Editing a nanobody against a CARDB domain-containing protein

The target is a CARDB domain-containing protein from Katanobacteria.

Target sequence: MGQVLPTQFQGENASIPWVLSFTWATTVSSPTSVTAYKNGSDVSSTVLSGSNSVSGTNLTLKNLGSTTGGELYIIDIVVAVDGVTDEWWLPVQVLKETTGKTT

Starting nanobody, numbered sequentially along the chain: QVQLQESGGGLEQPGGSLRLSCATSGVISSFNQVGWYRQAPGKQRELVATFLIGGIILYADFVEGRFTISRDNAKNTVYLQMNGLRPEDTAVYYCHASRNSPDGLESYDYWGQGTQVTVSS

This is the structural model for those sequences.
């Protein structure tokens, strides 16, 4: 079972390549998988674009875009950090009407 | 209740540096998230950088390695070191924290008053 990260927010018109920095790590490998879910369904082909990349201990994810405002997306990230494969869930609440506003 | 107090904003030239501070009234390790958002006039508030649980830092892509978030747990203070400033970085920078309720069923968000950062064009 993966660790659930705090929910982040983005606007429905945004296309964001979220960057995760693993502060304890020496080595971050290219992810085994990065998958987007909406309501339990894999919507990666619709909402993920570009490629994942690793620079140092920073993992830059595919862009999350072409999303629907009001929906919650779960980004399921499977990646080896210091040789240990683990799973992280990054929930992203997409906001209607305005891009990226949180409150 | 958690209180957040930002400082360190000001006027800089392109390529300049600023260090923002956020003093918190709560224990930093108790937060699910603590970090920085910004909002330019007429634009939406957007994430800049934040500590997450599990030792992960999340950065927005526009940071491009120019900003570094750090913290001093003994002082309950979070910092944003801003280097390579550009006119498009001009905004009010807000400290943000989140915490689960004691039973874990709710999430509380806290915001500071903001500190203005202005980069001349």
């Amino acid at each position: 079972m993966g660790q659930v990260l705090p929910t982040q927010f983005q606007g429905e018109n945004a296309s964001i390549p979220w960057v995760l920095s693993f502060t304890w790590a020496t080595t971050v490998s290219s992810p085994t998988s990065v998958t987007a879910y909406k309501n339990g369904s894999d919507v990666s082909s619709t909402v993920l674009s570009g490629s994942n990349s690793v620079s140092g201990t920073n993992l830059t994810l595919k862009n999350l875009g072409s999303t629907t405002g009001g929906e919650l997306y779960i980004i399921d990230i499977v990646v080896a950090v210091d040789g240990v494969t683990d799973e992280w869930w990054l929930p992203v609440q997409v906001l209607k009407e305005t891009t990226g506003k949180t409150t | 209740q958690v209180q957040l107090q930002e400082s360190g904003g000001g006027l800089e030239q392109p390529g300049g540096s600023l260090r923002l501070s956020c003093a918190t009234s709560g224990v930093i390790s108790s937060f699910n998230q603590v970090g920085w958002y910004r909002q330019a006039p007429g634009k939406q508030r957007e994430l800049v950088a934040t500590f997450l649980i599990g030792g992960i830092i999340l950065y927005a892509d526009f940071v491009e390695g120019r900003f570094t978030i750090s913290r001093d747990n003994a002082k309950n203070t979070v910092y944003l070191q801003m280097n390579g400033l550009r006119p498009e970085d001009t905004a009010v920078y807000y400290c943000h924290a989140s915490r689960n309720s004691p039973d874990g069923l709710e999430s509380y968000d806290y915001w500071g008053q903001g500190t203005q950062v202005t980069v001349s064009s």

All structures and binding changes here come from computer prediction, not measurement.

Candidate 1. The edits are Leu52 to Arg and Tyr59 to Leu, both in the binder's CDR2 loop. In the starting design, our first template, Leu52 rests on target Leu5 and Pro6, while Tyr59 touches target Val19 and Ser21 and hydrogen-bonds to Val19 backbone to backbone. The pair makes for a much worse predicted binder. No reliable pose emerges. A charge beside a nonpolar patch is a plausible cause, but the two edits cannot be separated.

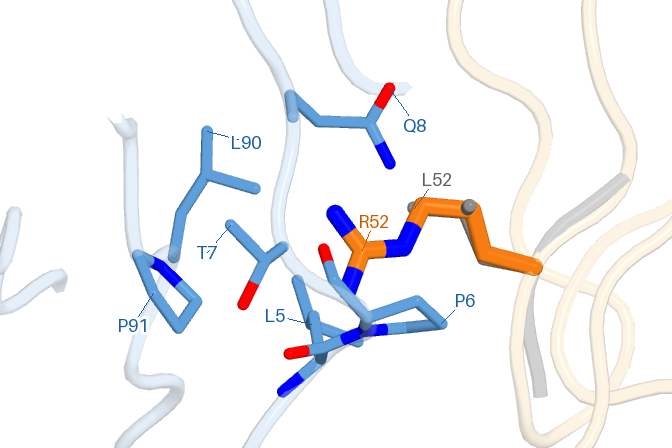
Leu52 to Arg, laid onto the template's pose near target Leu5 and Pro6, with the old side chain gray, the new one orange and target residues blue. Each close-up shows one of several predicted models, with close polar atoms joined by dashes; some don't hold up in repeat predictions, and the text doesn't count them.

Candidate 2. The edit is Ile56 to Glu, at a CDR2 residue nestled among target Leu5, Leu20, Phe22, Trp24 and Trp88. The Glu form is predicted to grip the target less tightly, and its placement is uncertain. Burying a carboxylate among hydrophobic side chains probably costs it water without offering a compensating partner.

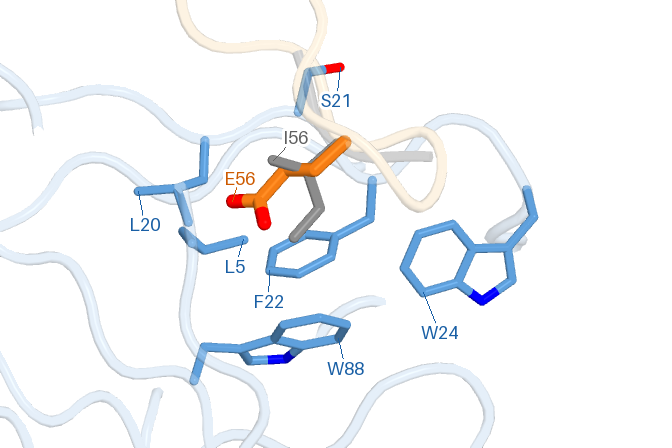
Ile56 to Glu, laid onto the template's pose among target Leu20, Phe22 and Trp88.

Candidate 3. The edits are Gly55 to Ser and Leu58 to Tyr, both in CDR2. Gly55 hydrogen-bonds through its backbone to target Thr23, and Leu58 lies against target Gln8, Trp18 and Leu20. Together they push predicted binding sharply downward. The model finds no convincing complex. Tyrosine may be too bulky for the leucine's space, though this pair alone cannot show that.

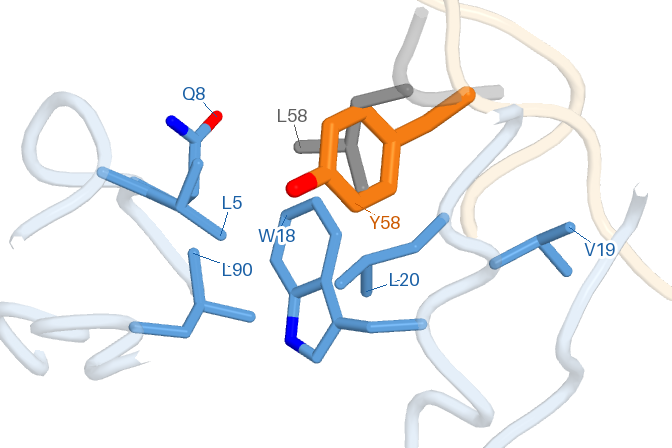
Leu58 to Tyr, beside target Gln8, Trp18 and Leu20.

Candidate 4. The edit is Ile56 to Val, again in the hydrophobic cluster around target Leu20, Phe22 and Trp88. The predicted call is reduced binding, with no dependable pose. Valine keeps isoleucine's branching and nonpolar character but is one carbon shorter, so the site seems to need filling as well as the right chemistry.

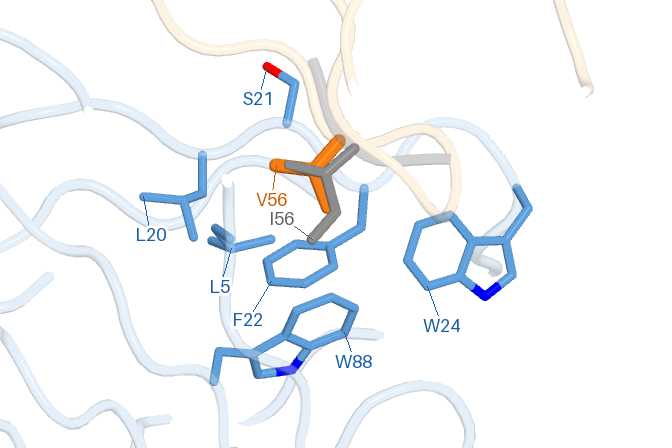
Ile56 to Val, among target Leu5, Leu20, Phe22 and Trp88.

Candidate 5. The edit is Leu58 to Asp, replacing the side chain that meets target Gln8, Trp18 and Leu20. It hurts computed binding badly and leaves the docking unresolved. Aspartate branches much as leucine does, but it is shorter and charged, which likely suits the neighboring tryptophan and leucine poorly.

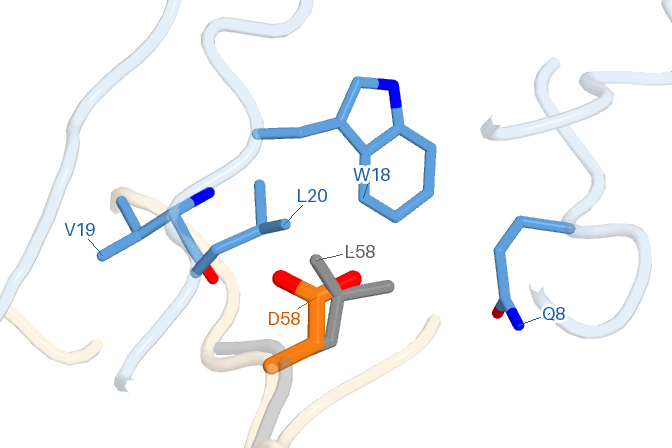
Leu58 to Asp, laid onto the template's pose by target Gln8, Trp18 and Leu20.

Candidate 6. The edits are Ile57 to Thr and Leu58 to Phe. Ile57, also in CDR2, pairs its backbone with target Ser21 and leans on target Thr23; Leu58 contacts target Gln8, Trp18 and Leu20. Against the target, they make for a far worse binder in the prediction. There is no trustworthy pose to inspect. Lost nonpolar surface at 57, crowding at 58, or both could be responsible.

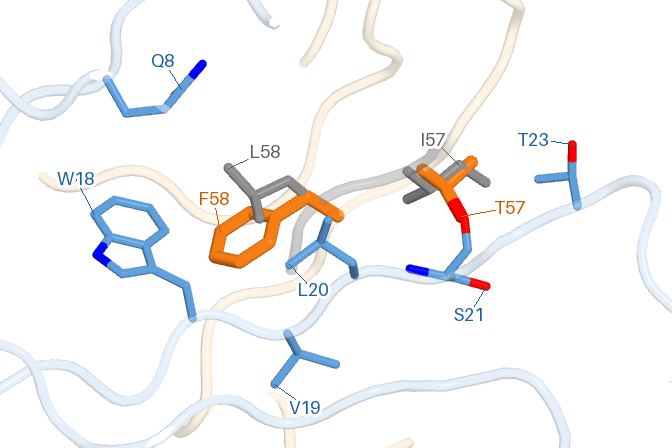
Ile57 to Thr and Leu58 to Phe, laid onto the template's pose along target Trp18, Leu20, Ser21 and Thr23.

Candidate 7. The edit is Gly55 to Thr, where the binder's backbone bonds to target Thr23. The Thr form is expected to hold the target less tightly, and the model cannot place it with confidence. Threonine branches right next to the backbone, which may restrict the conformation these hydrogen bonds need.

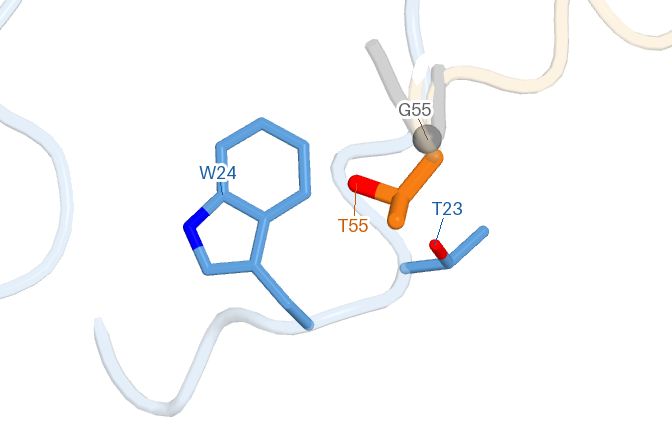
Gly55 to Thr, laid onto the template's pose near target Thr23 and Trp24.

Candidate 8. The edits are Leu52 to Trp and Leu58 to Asn. The first leucine covers target Leu5 and Pro6, and the second meets target Gln8, Trp18 and Leu20. The combination drives predicted binding steeply down, with no settled pose. One site gains a large ring and the other a small polar group, and either could spoil the fit.

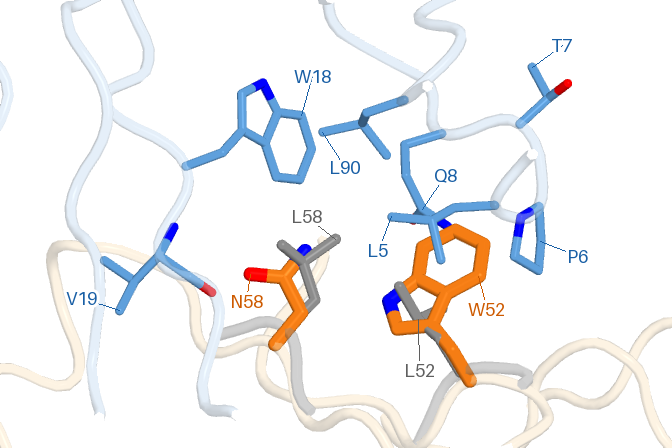
Leu52 to Trp and Leu58 to Asn, laid onto the template's pose near target Leu5, Pro6, Gln8 and Trp18.

Candidate 9. The edit is Leu52 to Phe, at the contact with target Leu5 and Pro6. The prediction calls this a loss of binding and offers no firm pose. Phenylalanine is hydrophobic too, so shape is the likelier problem: a rigid, flat ring may not settle where leucine does.

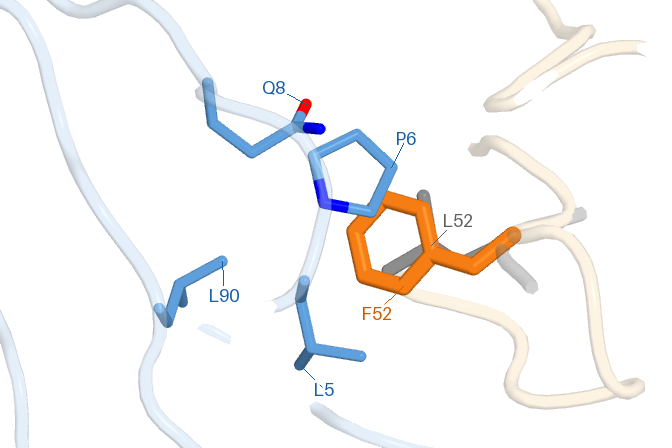
Leu52 to Phe, beside target Leu5 and Pro6.

Candidate 10. The edit is Tyr59 to Ile. The tyrosine lies across target Val19 and Ser21 and shares a backbone hydrogen bond with Val19. The edit helps computed binding greatly, and this design becomes the template. Ile59 keeps the backbone bond but gives up the side-chain contacts. Elsewhere, binder Gln33 bonds to the backbone of target Thr7, binder Tyr37 gains packing and a hydrogen bond at target Phe9, and binder Ile56 loses touch with target Leu5. The local contacts do not explain the gain. Isoleucine favors extended backbones, so it may steady the pairing with the target's strand.

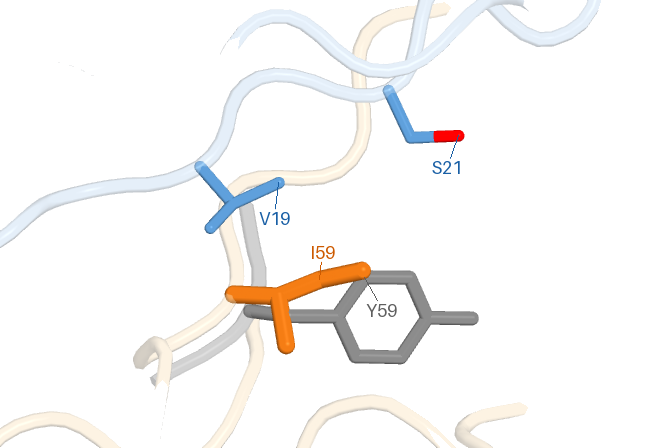
Tyr59 to Ile, next to target Val19 and Ser21.

Candidate 11. The edit is Leu58 to Phe, now by itself, where the leucine still touches target Gln8, Trp18 and Leu20. It makes for a much poorer predicted binder, with no credible pose. The ring alone is enough to do damage on this template, which suggests a space closely matched to leucine.

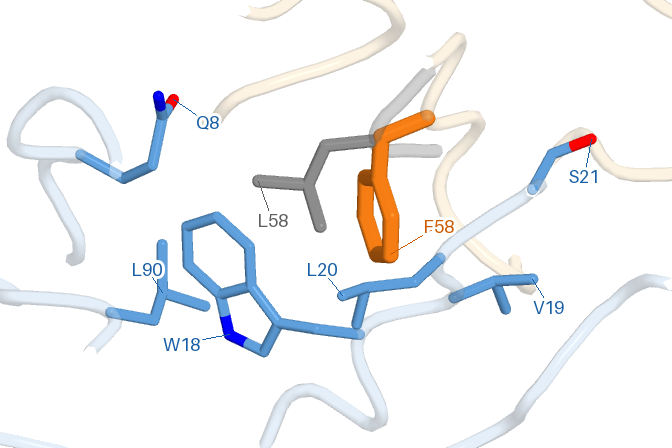
Leu58 to Phe, laid onto the template's pose by target Gln8, Trp18 and Leu20.

Candidate 12. The edits are Leu52 to Arg and Ile53 to Thr. These CDR2 neighbors both touch target Pro6, and Leu52 also reaches target Leu5. This form grips far less tightly in the model, and its position is unclear. Both edits add polarity against a nonpolar stretch of target loop, a likely mismatch, though their shares are unknown.

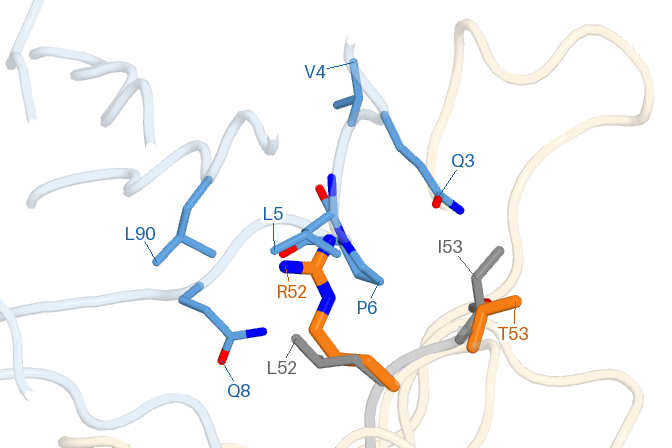
Leu52 to Arg and Ile53 to Thr, laid onto the template's pose near target Leu5 and Pro6.

Candidate 13. The edits are Gly55 to Ser and, in CDR3, Ser98 to Met. Gly55 makes its backbone bonds to target Thr23, while Ser98 only grazes target Pro6. Predicted binding goes essentially nowhere, so the template stays. Ser55 keeps those bonds and adds contact with target Trp24, and Met98 packs against Pro6. Binder Ile53 and Ile59 gain contacts with target Leu5 and Val19, respectively, but binder Asn32 leaves Pro6, and binder Gln33 and Tyr37 each lose a hydrogen bond. Gains and losses may cancel. Position 55 apparently need not be glycine, which casts more suspicion on Tyr58 in candidate 3.

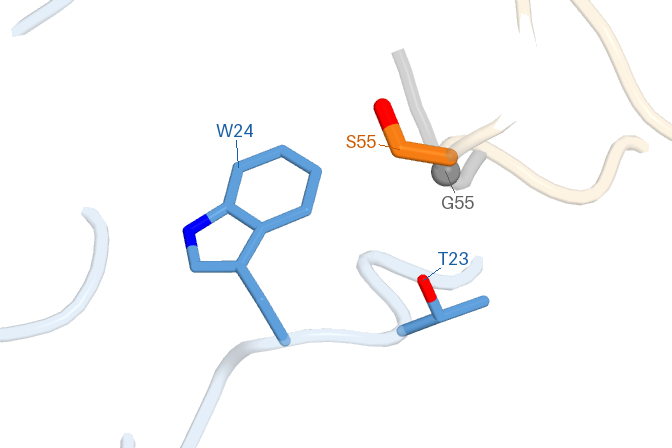
Gly55 to Ser, beside target Thr23 and Trp24.

Candidate 14. The edits are Asn32 to Phe, in CDR1, and Gly55 to Gln. Asn32 touches target Pro6, and Gly55 bonds to target Thr23. The predicted call is enhanced binding, and both edits join Ile59 in the template. Phe32 sits on Pro6, while Gln55 preserves the Thr23 bonds and reaches target Trp24. Binder Ile53 and Ile56 pick up target Leu5, and binder Ile59 picks up target Val19. The hydrogen bonds gained in candidate 10 disappear, as does one from binder Tyr37 to target Gln8, so they seem dispensable. Aromatic rings pack well on proline, and glutamine, like serine, is unbranched next to the backbone. Both may matter, but neither edit is tested alone.

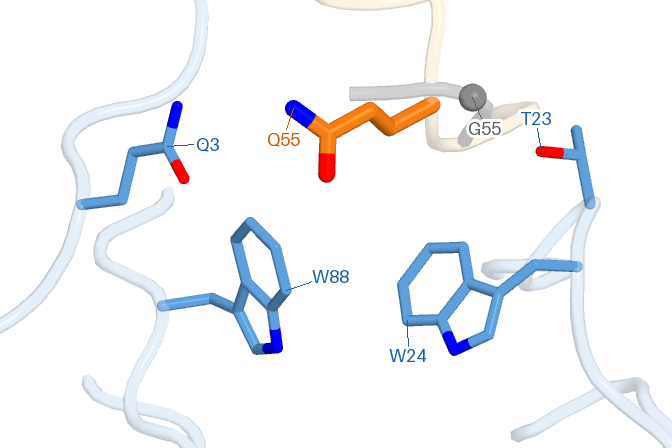
Gly55 to Gln, near target Thr23 and Trp24.

Candidate 15. The edit is Ile57 to Phe, at the residue that pairs with the backbone of target Ser21 and rests on target Thr23. It hurts predicted binding severely, and no clear pose remains. The ring may crowd the target's surface, or losing isoleucine's preference for an extended backbone may loosen the strand pairing.

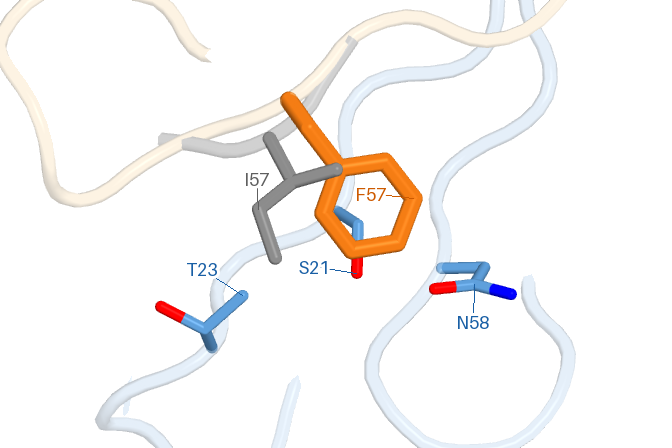
Ile57 to Phe, near target Ser21, Thr23 and Asn58.

Candidate 16. The edit is Ile53 to Asn. In the current template, this isoleucine lies against target Gln3 and Leu5. The edit makes for a far weaker predicted binder. Asn53 touches target Pro6 and loses both former contacts. A small polar amide probably cannot replace the nonpolar cover that isoleucine gives Leu5.

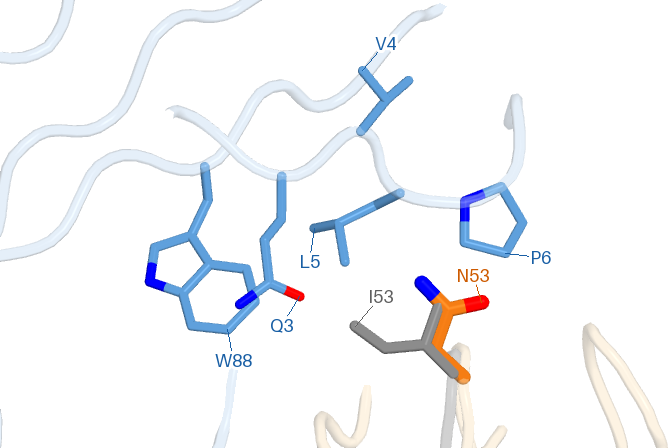
Ile53 to Asn, near target Gln3, Leu5 and Pro6.

Candidate 17. The edits are Ile56 to Arg and, in CDR3, Glu106 to His. Ile56 sits among target Leu5, Leu20, Phe22 and Trp88, whereas Glu106 has no consistent contact with the target. This form is predicted to grip much less tightly and has no reliable pose. A long, charged side chain in the hydrophobic cluster is the likelier cause, although His106 cannot be excluded.

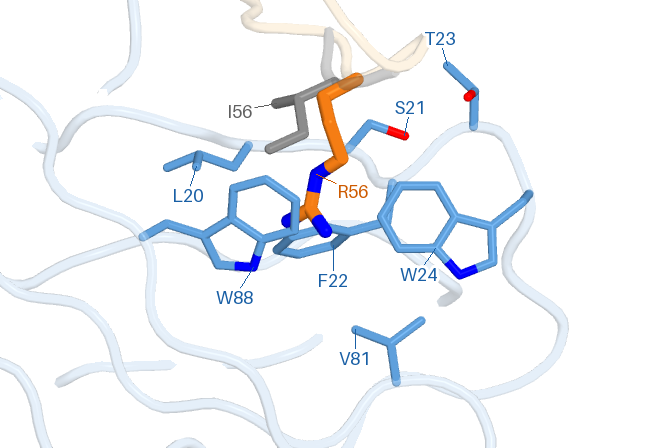
Ile56 to Arg, laid onto the template's pose among target Leu20, Phe22 and Trp88.

The best design is candidate 14, which carries Asn32 to Phe, Gly55 to Gln and Tyr59 to Ile. It is predicted to bind far better than the starting nanobody, with a confidently modeled interface.

Final sequence: QVQLQESGGGLEQPGGSLRLSCATSGVISSFFQVGWYRQAPGKQRELVATFLIGQIILIADFVEGRFTISRDNAKNTVYLQMNGLRPEDTAVYYCHASRNSPDGLESYDYWGQGTQVTVSS

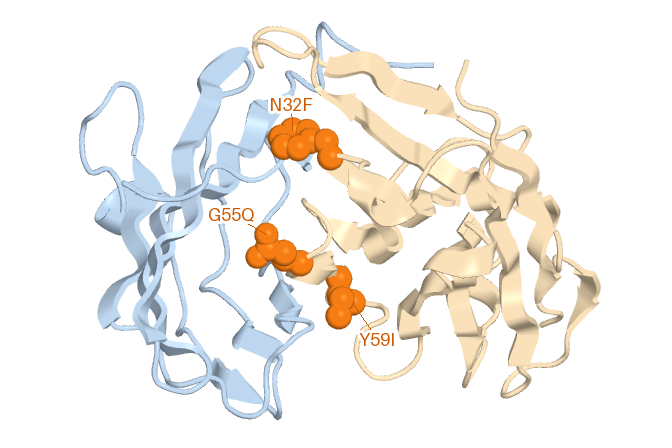
The whole final complex, with the target pale blue, the binder pale orange and the side chains that differ from the start as orange spheres.

The predictions favor a binder whose CDR2 runs alongside the target's strand, with the backbones of binder positions 55, 57 and 59 bonded to target Thr23, Ser21 and Val19. Isoleucine is preferred at 57 and 59. Between them, the side chains need a close nonpolar fit: Ile56 against target Leu5, Leu20, Phe22 and Trp88, and Leu58 against target Gln8, Trp18 and Leu20.

On the target's loop from Gln3 to Pro6, they favor binder Leu52 and Ile53. Phe32 on target Pro6 and Gln55 by target Trp24 are supported as a pair. Around the edges, binder Gln33 bonds to target Gln8, binder Asp61 touches target Pro17, and binder Glu64 meets target Val19 and Asn58, though no edit tests these three.

The predictions argue against aromatic rings at binder positions 52, 57 and 58, charges at 56 and 58, a shorter side chain at 56, asparagine at 53 and threonine at 55. In the model, this target wants aliphatic side chains of the right size on a well-paired backbone.